# Substitutions in a nanobody modelled against a DUF2384 domain-containing protein

An arginine in a loop of the target, a DUF2384 domain-containing protein from Verrucomicrobiaceae, lies against the third complementarity-determining region (CDR3) of the starting nanobody. Helices and further loops make up the rest of the site. All structures and binding effects described here come from computation, and none has been measured.

Target sequence: MDHWLEVLRHFGLKASAAAGSSFRQVREAMRLGVPRGAFEQLRADLGVSTEELAEILGIPTRTLARRTERFKPDESERLLRVGSVVAKAADVLEDPVAARRWMTQPKRALGGLTPLRCCDTEIGAREVEALLGRIEHGVFS

Starting nanobody sequence: QVQLQESGGGLVQPGGSLRLSCAASGSVSGILFMGWYRQPPGKQREWVATINANGRPAYADSVKGRFAISRDNAKNTVYLQMNDLKPEDTAVYYCNAALLAYDSWGQGTQVTVSS

Folding the sequences together gives this model.
Amino acid sequence: MDHWLEVLRHFGLKASAAAGSSFRQVREAMRLGVPRGAFEQLRADLGVSTEELAEILGIPTRTLARRTERFKPDESERLLRVGSVVAKAADVLEDPVAARRWMTQPKRALGGLTPLRCCDTEIGAREVEALLGRIEHGVFS
Amino acid sequence: QVQLQESGGGLVQPGGSLRLSCAASGSVSGILFMGWYRQPPGKQREWVATINANGRPAYADSVKGRFAISRDNAKNTVYLQMNDLKPEDTAVYYCNAALLAYDSWGQGTQVTVSS
Repeated sequence: MDHWLEVLRHFGLKASAAAGSSFRQVREAMRLGVPRGAFEQLRADLGVSTEELAEILGIPTRTLARRTERFKPDESERLLRVGSVVAKAADVLEDPVAARRWMTQPKRALGGLTPLRCCDTEIGAREVEALLGRIEHGVFS
Repeated sequence: QVQLQESGGGLVQPGGSLRLSCAASGSVSGILFMGWYRQPPGKQREWVATINANGRPAYADSVKGRFAISRDNAKNTVYLQMNDLKPEDTAVYYCNAALLAYDSWGQGTQVTVSS
């Protein structure tokens, strides 16, 4: 499955016929700013509070209240970072519901943090992706 | 371009119900999300509910369990069923369609909850 197609799916987009077009659509969304609905859809899909997702994205509550239309590019990048990791999890686990639950359950490999919580930094997001890679290829220890 | 037509606002007593409708026309195939925002008197516009192209809804905490958003894809129309209405729900309600590059907005419909 095309990784960028899964990212677009979380935002309710229908991908174009070409796989490169999916990446371009995600890139353009990042540059223009993602719509408010993308945040709310991701939050609802993950089953977390507005405050929790905002904290993971580094968006102060007062700033979020003012985002009635679109996020700024840097906020959108952080939102898409979480969306990208969720898409990777859905691909590896072959079950979107299981992937979202996996994202929100503490992991010993992550020092007791949830994968979602680790996505508050780029380094944490990369560690979650590495963990998913080990699961995908059957590597234990 | 996407045009939005709202209907269904009005005056209702506390505990009552209203159903708002928003019909989309024009270049509707590019719509990512449709939703409802509201602007209470003297306050900033705030998000109420969103539904994506696949029909998955999301709600503000203040309306969860009382409001339901739905869509009819054949009519390109979204609805907001508002139950157990309270005076704090009084606002101008705006329909929104978010596309990749821009948002489109309706003109708003007044909802007033008063005895």

Numbering is sequential along each chain and follows no antibody scheme. The arginine is target Arg70, which initially forms hydrogen bonds with the CDR3 backbone and a salt bridge with binder Asp103. CDR1 meets target Leu13 and the surface around Gly37, while CDR2 faces target Glu40, Gln41 and Asp45. All substitutions are in the binder. Each design is made from, and compared with, the running best, initially the starting nanobody.

## 1. F33Y and A101S

When introduced into this binder, F33Y and A101S are predicted to impair binding severely. Binder Phe33 in CDR1 rests against target Phe11, Pro35, Gly37, Ala38 and Gln41, whereas Ala101 in CDR3 only grazes the target. The variant cannot be placed reliably. A tyrosine hydroxyl may suit this largely nonpolar patch poorly, but the serine could also contribute.

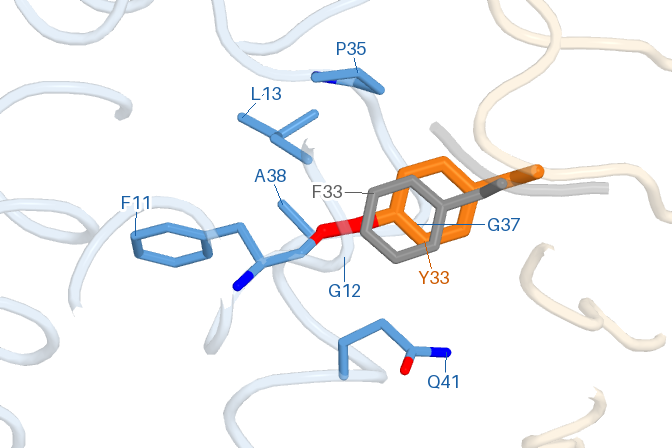
F33Y near target Phe11, Pro35, Gly37, Ala38 and Gln41, with the old side chain in gray, the new one in orange and target residues in blue. These views use one predicted model apiece and draw its polar contacts as dashes; a bond that most other predictions lack is treated as absent in the text.

## 2. F33G

After F33G, the predicted affinity for the target is much lower, and the binding geometry is uncertain. Glycine removes the whole side chain from the patch around target Pro35 and Ala38. Because this substitution stands alone, it indicates that position 33 matters, probably by burying nonpolar surface.

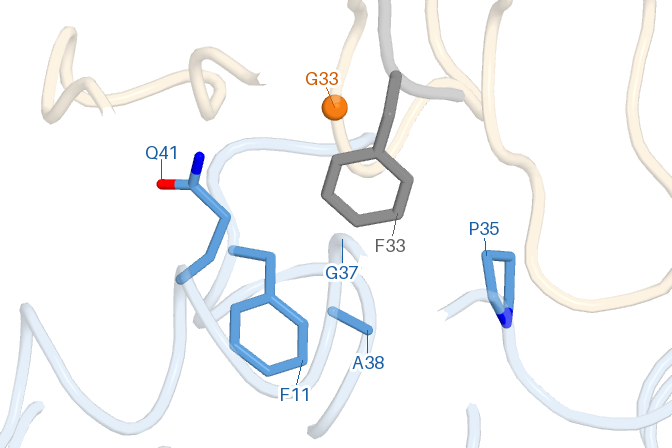
F33G with target Phe11, Pro35, Gly37, Ala38 and Gln41.

## 3. N52V and A98V

Once N52V and A98V are in the sequence, affinity is expected to be far lower. Binder Asn52 in CDR2 touches target Gly12 and hydrogen-bonds to Gln41, and Ala98 in CDR3 contacts target Pro35. No dependable model of the complex emerges. Valine may be too nonpolar at the first position or too bulky at the second.

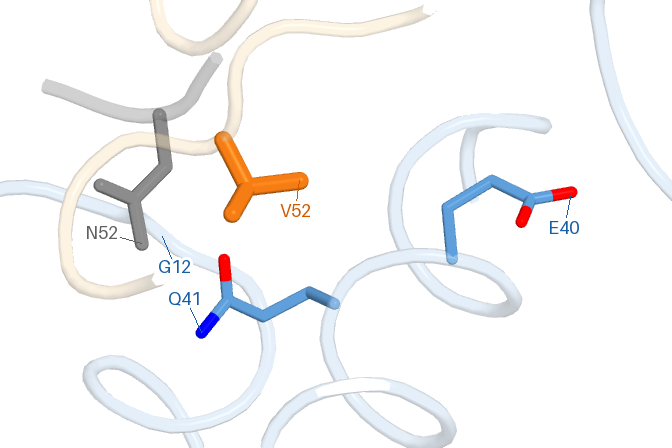
N52V beside target Gly12, Glu40 and Gln41.

## 4. L32V and Y102L

In this binder, L32V and Y102L are predicted to impair binding. Binder Val32 in CDR1 still meets target Leu13, and Leu102 in CDR3 keeps the backbone hydrogen bond to target Arg70. Binder Ala53 even gains contact with target Lys14, so the contacts do not explain the decline.

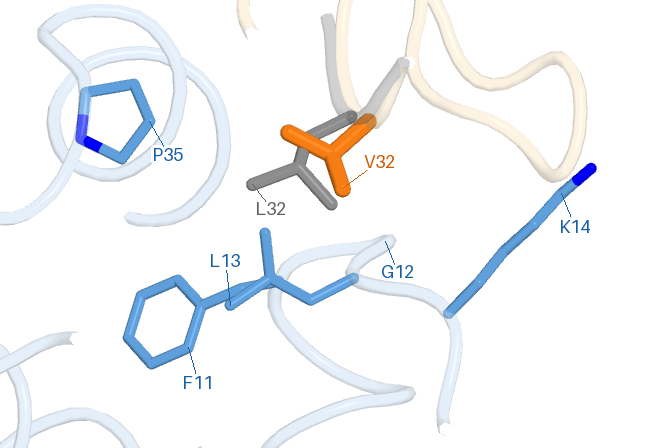
L32V near target Gly12, Leu13 and Lys14.

## 5. F33T and A53H

After F33T and A53H, the computed affinity is sharply lower, with no trustworthy placement of the binder. Threonine offers target Pro35 and Ala38 much less nonpolar surface than phenylalanine does. Histidine also adds bulk in CDR2, where Ala53 only skims target Gly12, and either change could be responsible.

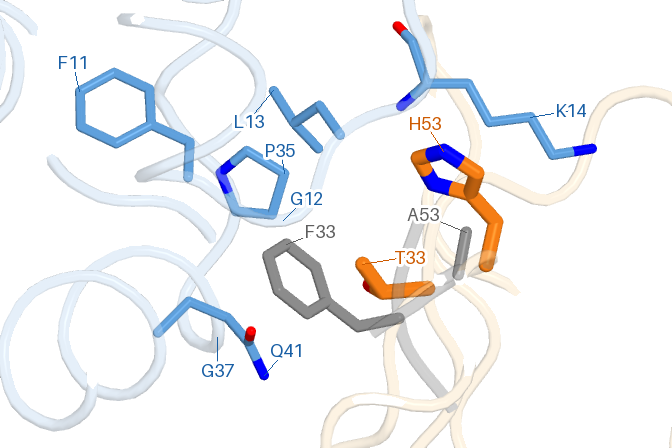
F33T and A53H with target Phe11, Gly12, Lys14, Pro35 and Gln41.

## 6. A58M

Once A58M is in the sequence, affinity is predicted to be lower. Binder Ala58 in CDR2 lies against target Glu40, and methionine extends the contact to Gln41. Binder Lys64 also no longer lies near the like charge of target Arg43. Both changes look favorable, so the contacts leave the loss unexplained, although a long, flexible side chain may be costly to accommodate.

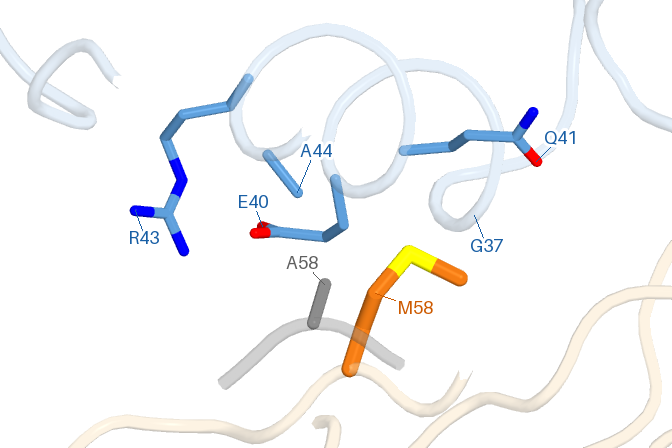
A58M beside target Glu40, Gln41, Arg43 and Ala44.

## 7. N52R and Y102T

When introduced together, N52R and Y102T greatly impair predicted binding, and the binder's position is unresolved. Arginine puts a long, charged side chain where binder Asn52 fits against target Gly12 and Gln41. Crowding is plausible, but threonine might also disturb the CDR3 backbone that bonds to target Arg70.

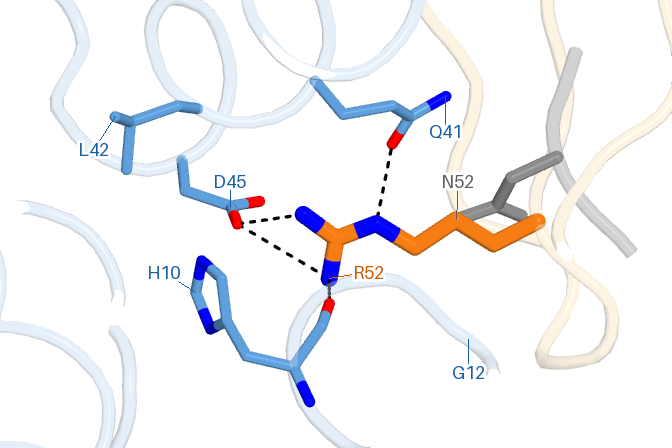
N52R near target His10, Gly12, Gln41 and Asp45.

## 8. L100F and A101I

After L100F and A101I, the modelled affinity is lower. In CDR3, Leu100 touches target Ala29, and phenylalanine also reaches Gln25 and Glu28 while keeping the backbone bond to Arg70. Binder Ile101 settles against target Leu32, which alanine hardly reaches. The broader contact brings no benefit, perhaps because the extra bulk strains the loop.

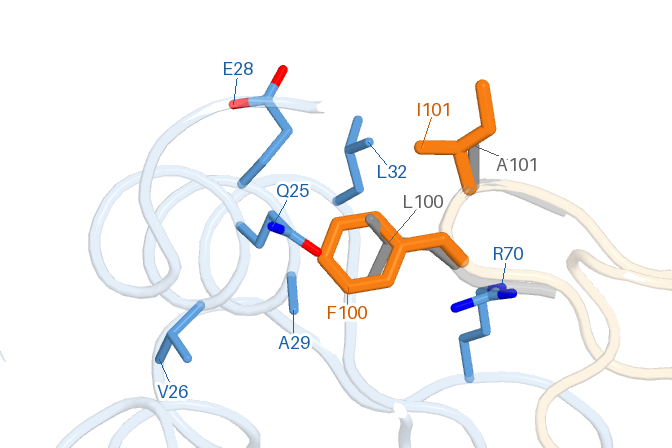
L100F and A101I with target Gln25, Glu28, Ala29, Leu32 and Arg70.

## 9. T50K and D103P

With T50K and D103P in the sequence, affinity is expected to fall steeply, and the complex cannot be modelled with confidence. Lysine brings length and charge to CDR2, where Thr50 just brushes target Gly37. Proline cannot form the salt bridge from binder Asp103 to target Arg70, and it restricts the backbone. Their effects cannot be separated.

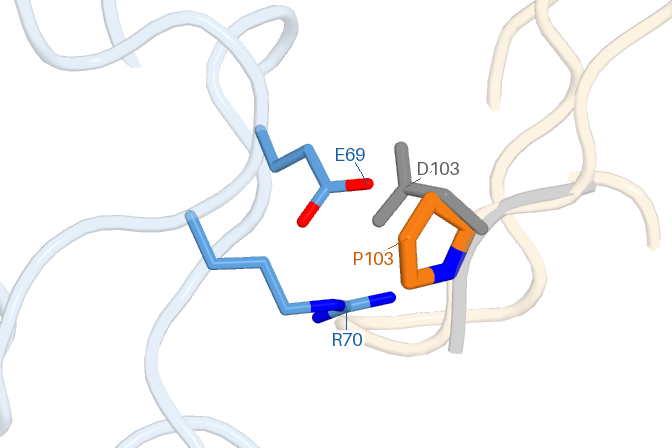
D103P beside target Glu69 and Arg70, with the variant superimposed on the earlier design's pose.

## 10. N54Y and L100V

When introduced into this binder, N54Y and L100V have essentially no predicted effect on binding. In CDR2, Tyr54 lies against target Arg9 and Gly12, which asparagine scarcely contacts. Binder Val100 loses target Ala29 but keeps its backbone bond to Arg70. The changes may each be neutral or may offset one another. The starting nanobody remains the running best.

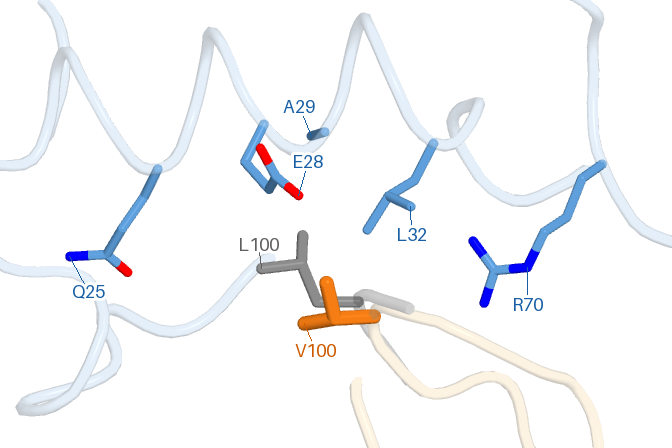
L100V near target Glu28, Ala29, Leu32 and Arg70.

## 11. F33S and A53T

After F33S and A53T, the predicted affinity is far lower, and no reliable arrangement is found. Threonine adds a branch near target Gly12, while serine gives up the ring that covers target Pro35, Gly37 and Ala38. The result fits a need for a substantial nonpolar residue at binder position 33, although A53T may contribute.

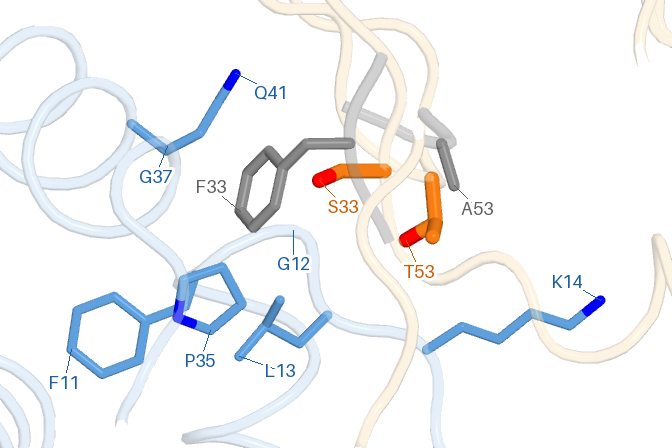
F33S and A53T with target Phe11, Gly12, Lys14, Pro35 and Gly37.

## 12. A58V

Once A58V is in the sequence, affinity is predicted to be higher. Like alanine, binder Val58 contacts target Glu40. Its compact branch may fit the nonpolar stem of that side chain more snugly, without the length and flexibility of methionine. This design becomes the running best.

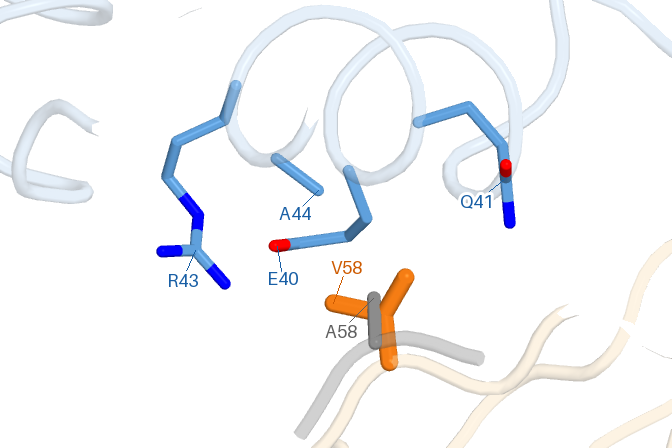
A58V beside target Glu40, Gln41, Arg43 and Ala44.

## 13. F33L and L100V

Introduced into the running best, F33L and L100V are predicted to improve binding. Binder Leu33 keeps target Gly37 and Ala38, gives up Phe11, Pro35 and Gln41, and gains Leu13. Binder Val100 exchanges target Ala29 for Glu28, retaining its backbone bond to Arg70.

Binder Thr50, Asn52 and Ala53 pick up contact with target Gly37, Gly12 and Lys14, respectively. A smaller but still hydrophobic residue at position 33 may let CDR2 settle closer, although neither substitution is tested alone. Both are carried forward.

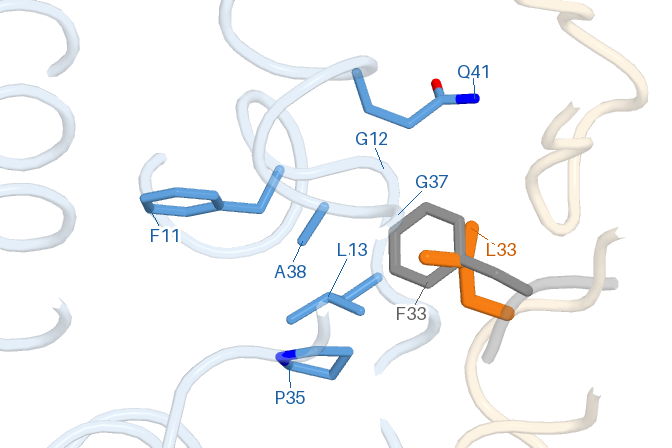
F33L with target Phe11, Leu13, Pro35, Gly37 and Ala38.

## 14. G30D and D103N

After G30D and D103N, the computed affinity is higher. Position 30 in CDR1 remains peripheral, grazing target Ala18 instead of Ser16. Binder Asn103 replaces the salt bridge to target Arg70 with a hydrogen bond and also contacts Glu69. In the framework, Trp105 gains contact with target Glu69 while Arg45 leaves target Thr68.

A neutral amide may suit these adjacent opposite charges by engaging the arginine without repelling the glutamate, but the gain belongs to the pair. Both substitutions enter the running best.

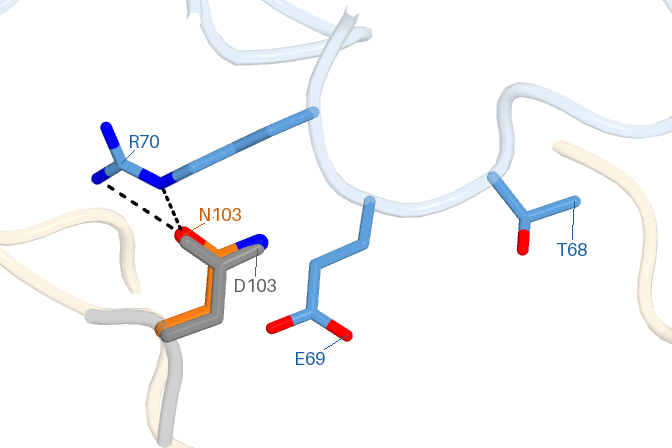
D103N beside target Thr68, Glu69 and Arg70.

## 15. L32N and L99I

Once L32N and L99I are in the sequence, affinity is expected to be much lower. Binder Leu32 contacts target Leu13 and shares a backbone hydrogen bond with Lys14. Asparagine loses both interactions, instead bonding to the target's Gly12 backbone and touching Lys14. Ile99 in CDR3 keeps its backbone bond to target Arg70.

New polar contacts, including a salt bridge from binder Arg45 to target Glu69, do not compensate. Disruption of CDR1 is a likely cause, though L99I cannot be excluded.

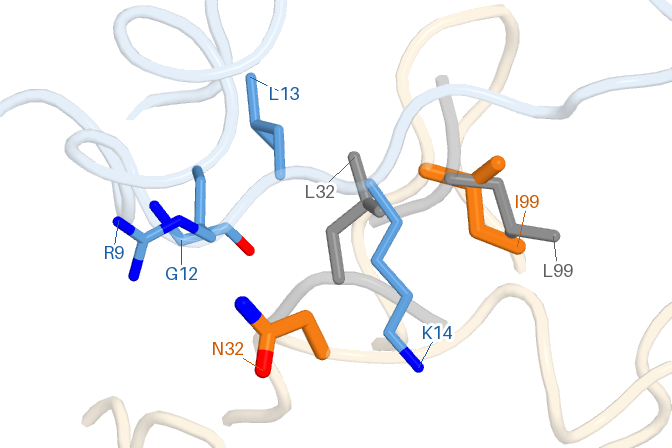
L32N and L99I, shown with target Arg9, Gly12, Leu13 and Lys14, with the old binder superimposed on the new pose.

## 16. N52L and N103Q

In this binder, N52L and N103Q are predicted to impair binding severely. Binder Leu52 keeps target Gln41 but trades Gly12 for Glu40. Binder Gln103 bonds to the backbone of target Glu69 instead of to Arg70. The binder shifts, breaking the Leu32 backbone bond to target Lys14 and the Leu33 contact with target Leu13. Either larger side chain might displace it.

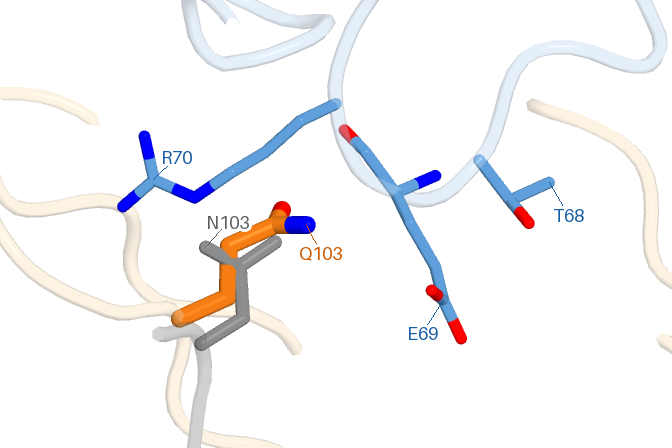
N103Q near target Thr68, Glu69 and Arg70.

## 17. L33F and N103D

After L33F and N103D, which restore two starting residues, the modelled affinity is much lower. Binder Phe33 regains target Pro35, and Asp103 recovers the salt bridge to target Arg70 but loses Glu69. The backbone bonds from binder Ser29 and Leu32 to target Lys14 disappear. The ring may hold CDR1 away from that loop, and the carboxylate may repel target Glu69, but neither effect is isolated.

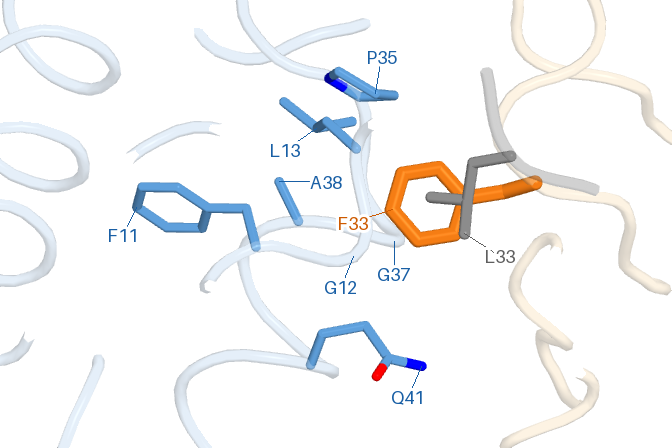
L33F with target Leu13, Pro35, Gly37, Ala38 and Gln41.

## 18. R56Q and Y59L

Once R56Q and Y59L are in the sequence, predicted affinity is about the same. In CDR2, Gln56 keeps the backbone bond to target Gln41 but loses arginine's contact and salt bridge with Asp45. Position 59 only skims target Arg43 with either residue. Binder Asn52 gains a hydrogen bond to target Gln41, so the salt bridge may be dispensable or compensated. Neither substitution is retained.

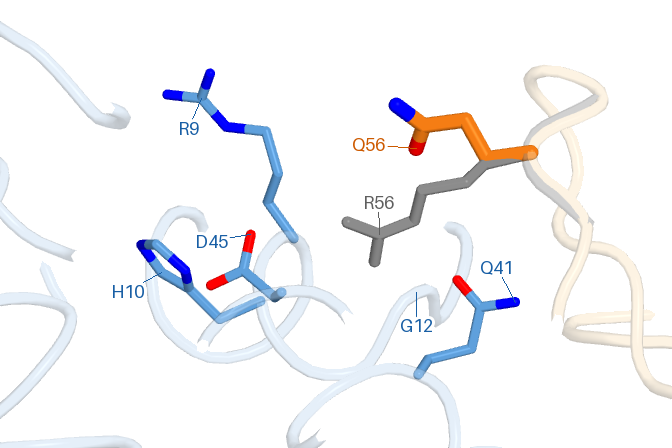
R56Q near target Gly12, Gln41 and Asp45.

## What the predictions favor

Design 14 is the best overall, carrying G30D, F33L, A58V, L100V and D103N. Its interface is modelled with confidence, and it is predicted to bind far better than the starting nanobody.

Final nanobody sequence: QVQLQESGGGLVQPGGSLRLSCAASGSVSDILLMGWYRQPPGKQREWVATINANGRPVYADSVKGRFAISRDNAKNTVYLQMNDLKPEDTAVYYCNAALVAYNSWGQGTQVTVSS

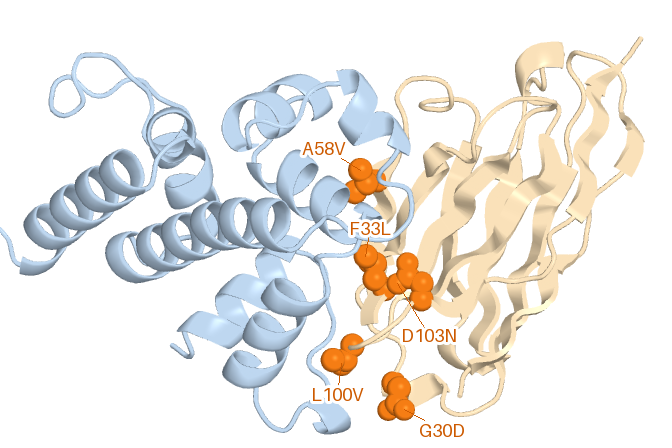
The whole final complex, with the target in pale blue, the binder in pale orange and side chains that differ from the start as orange spheres.

Against target Leu13, Gly37 and Ala38, the predictions favor a medium-sized hydrophobic residue at binder position 33, with leucine the best tried. Leucine is also favored at position 32, where it meets target Leu13 and its backbone bonds to Lys14. Beside target Glu40 and Gln41, they favor a compact valine at position 58 and retention of Asn52, whose replacements all occur in poorly performing pairs. Binder framework residues Tyr37, Trp47 and Trp105 also contact the target but remain untested.

At target Glu69 and Arg70, the favored arrangement combines backbone hydrogen bonds from binder positions 99, 100 and 102 with a short, neutral amide at 103. The predictions argue against glycine or small polar residues at position 33, methionine at 58, and added bulk at 100 and 101 together. Extra contacts and salt bridges are unreliable guides here, and a close fit that preserves the backbone bonds to target Lys14 and Arg70 appears to matter more.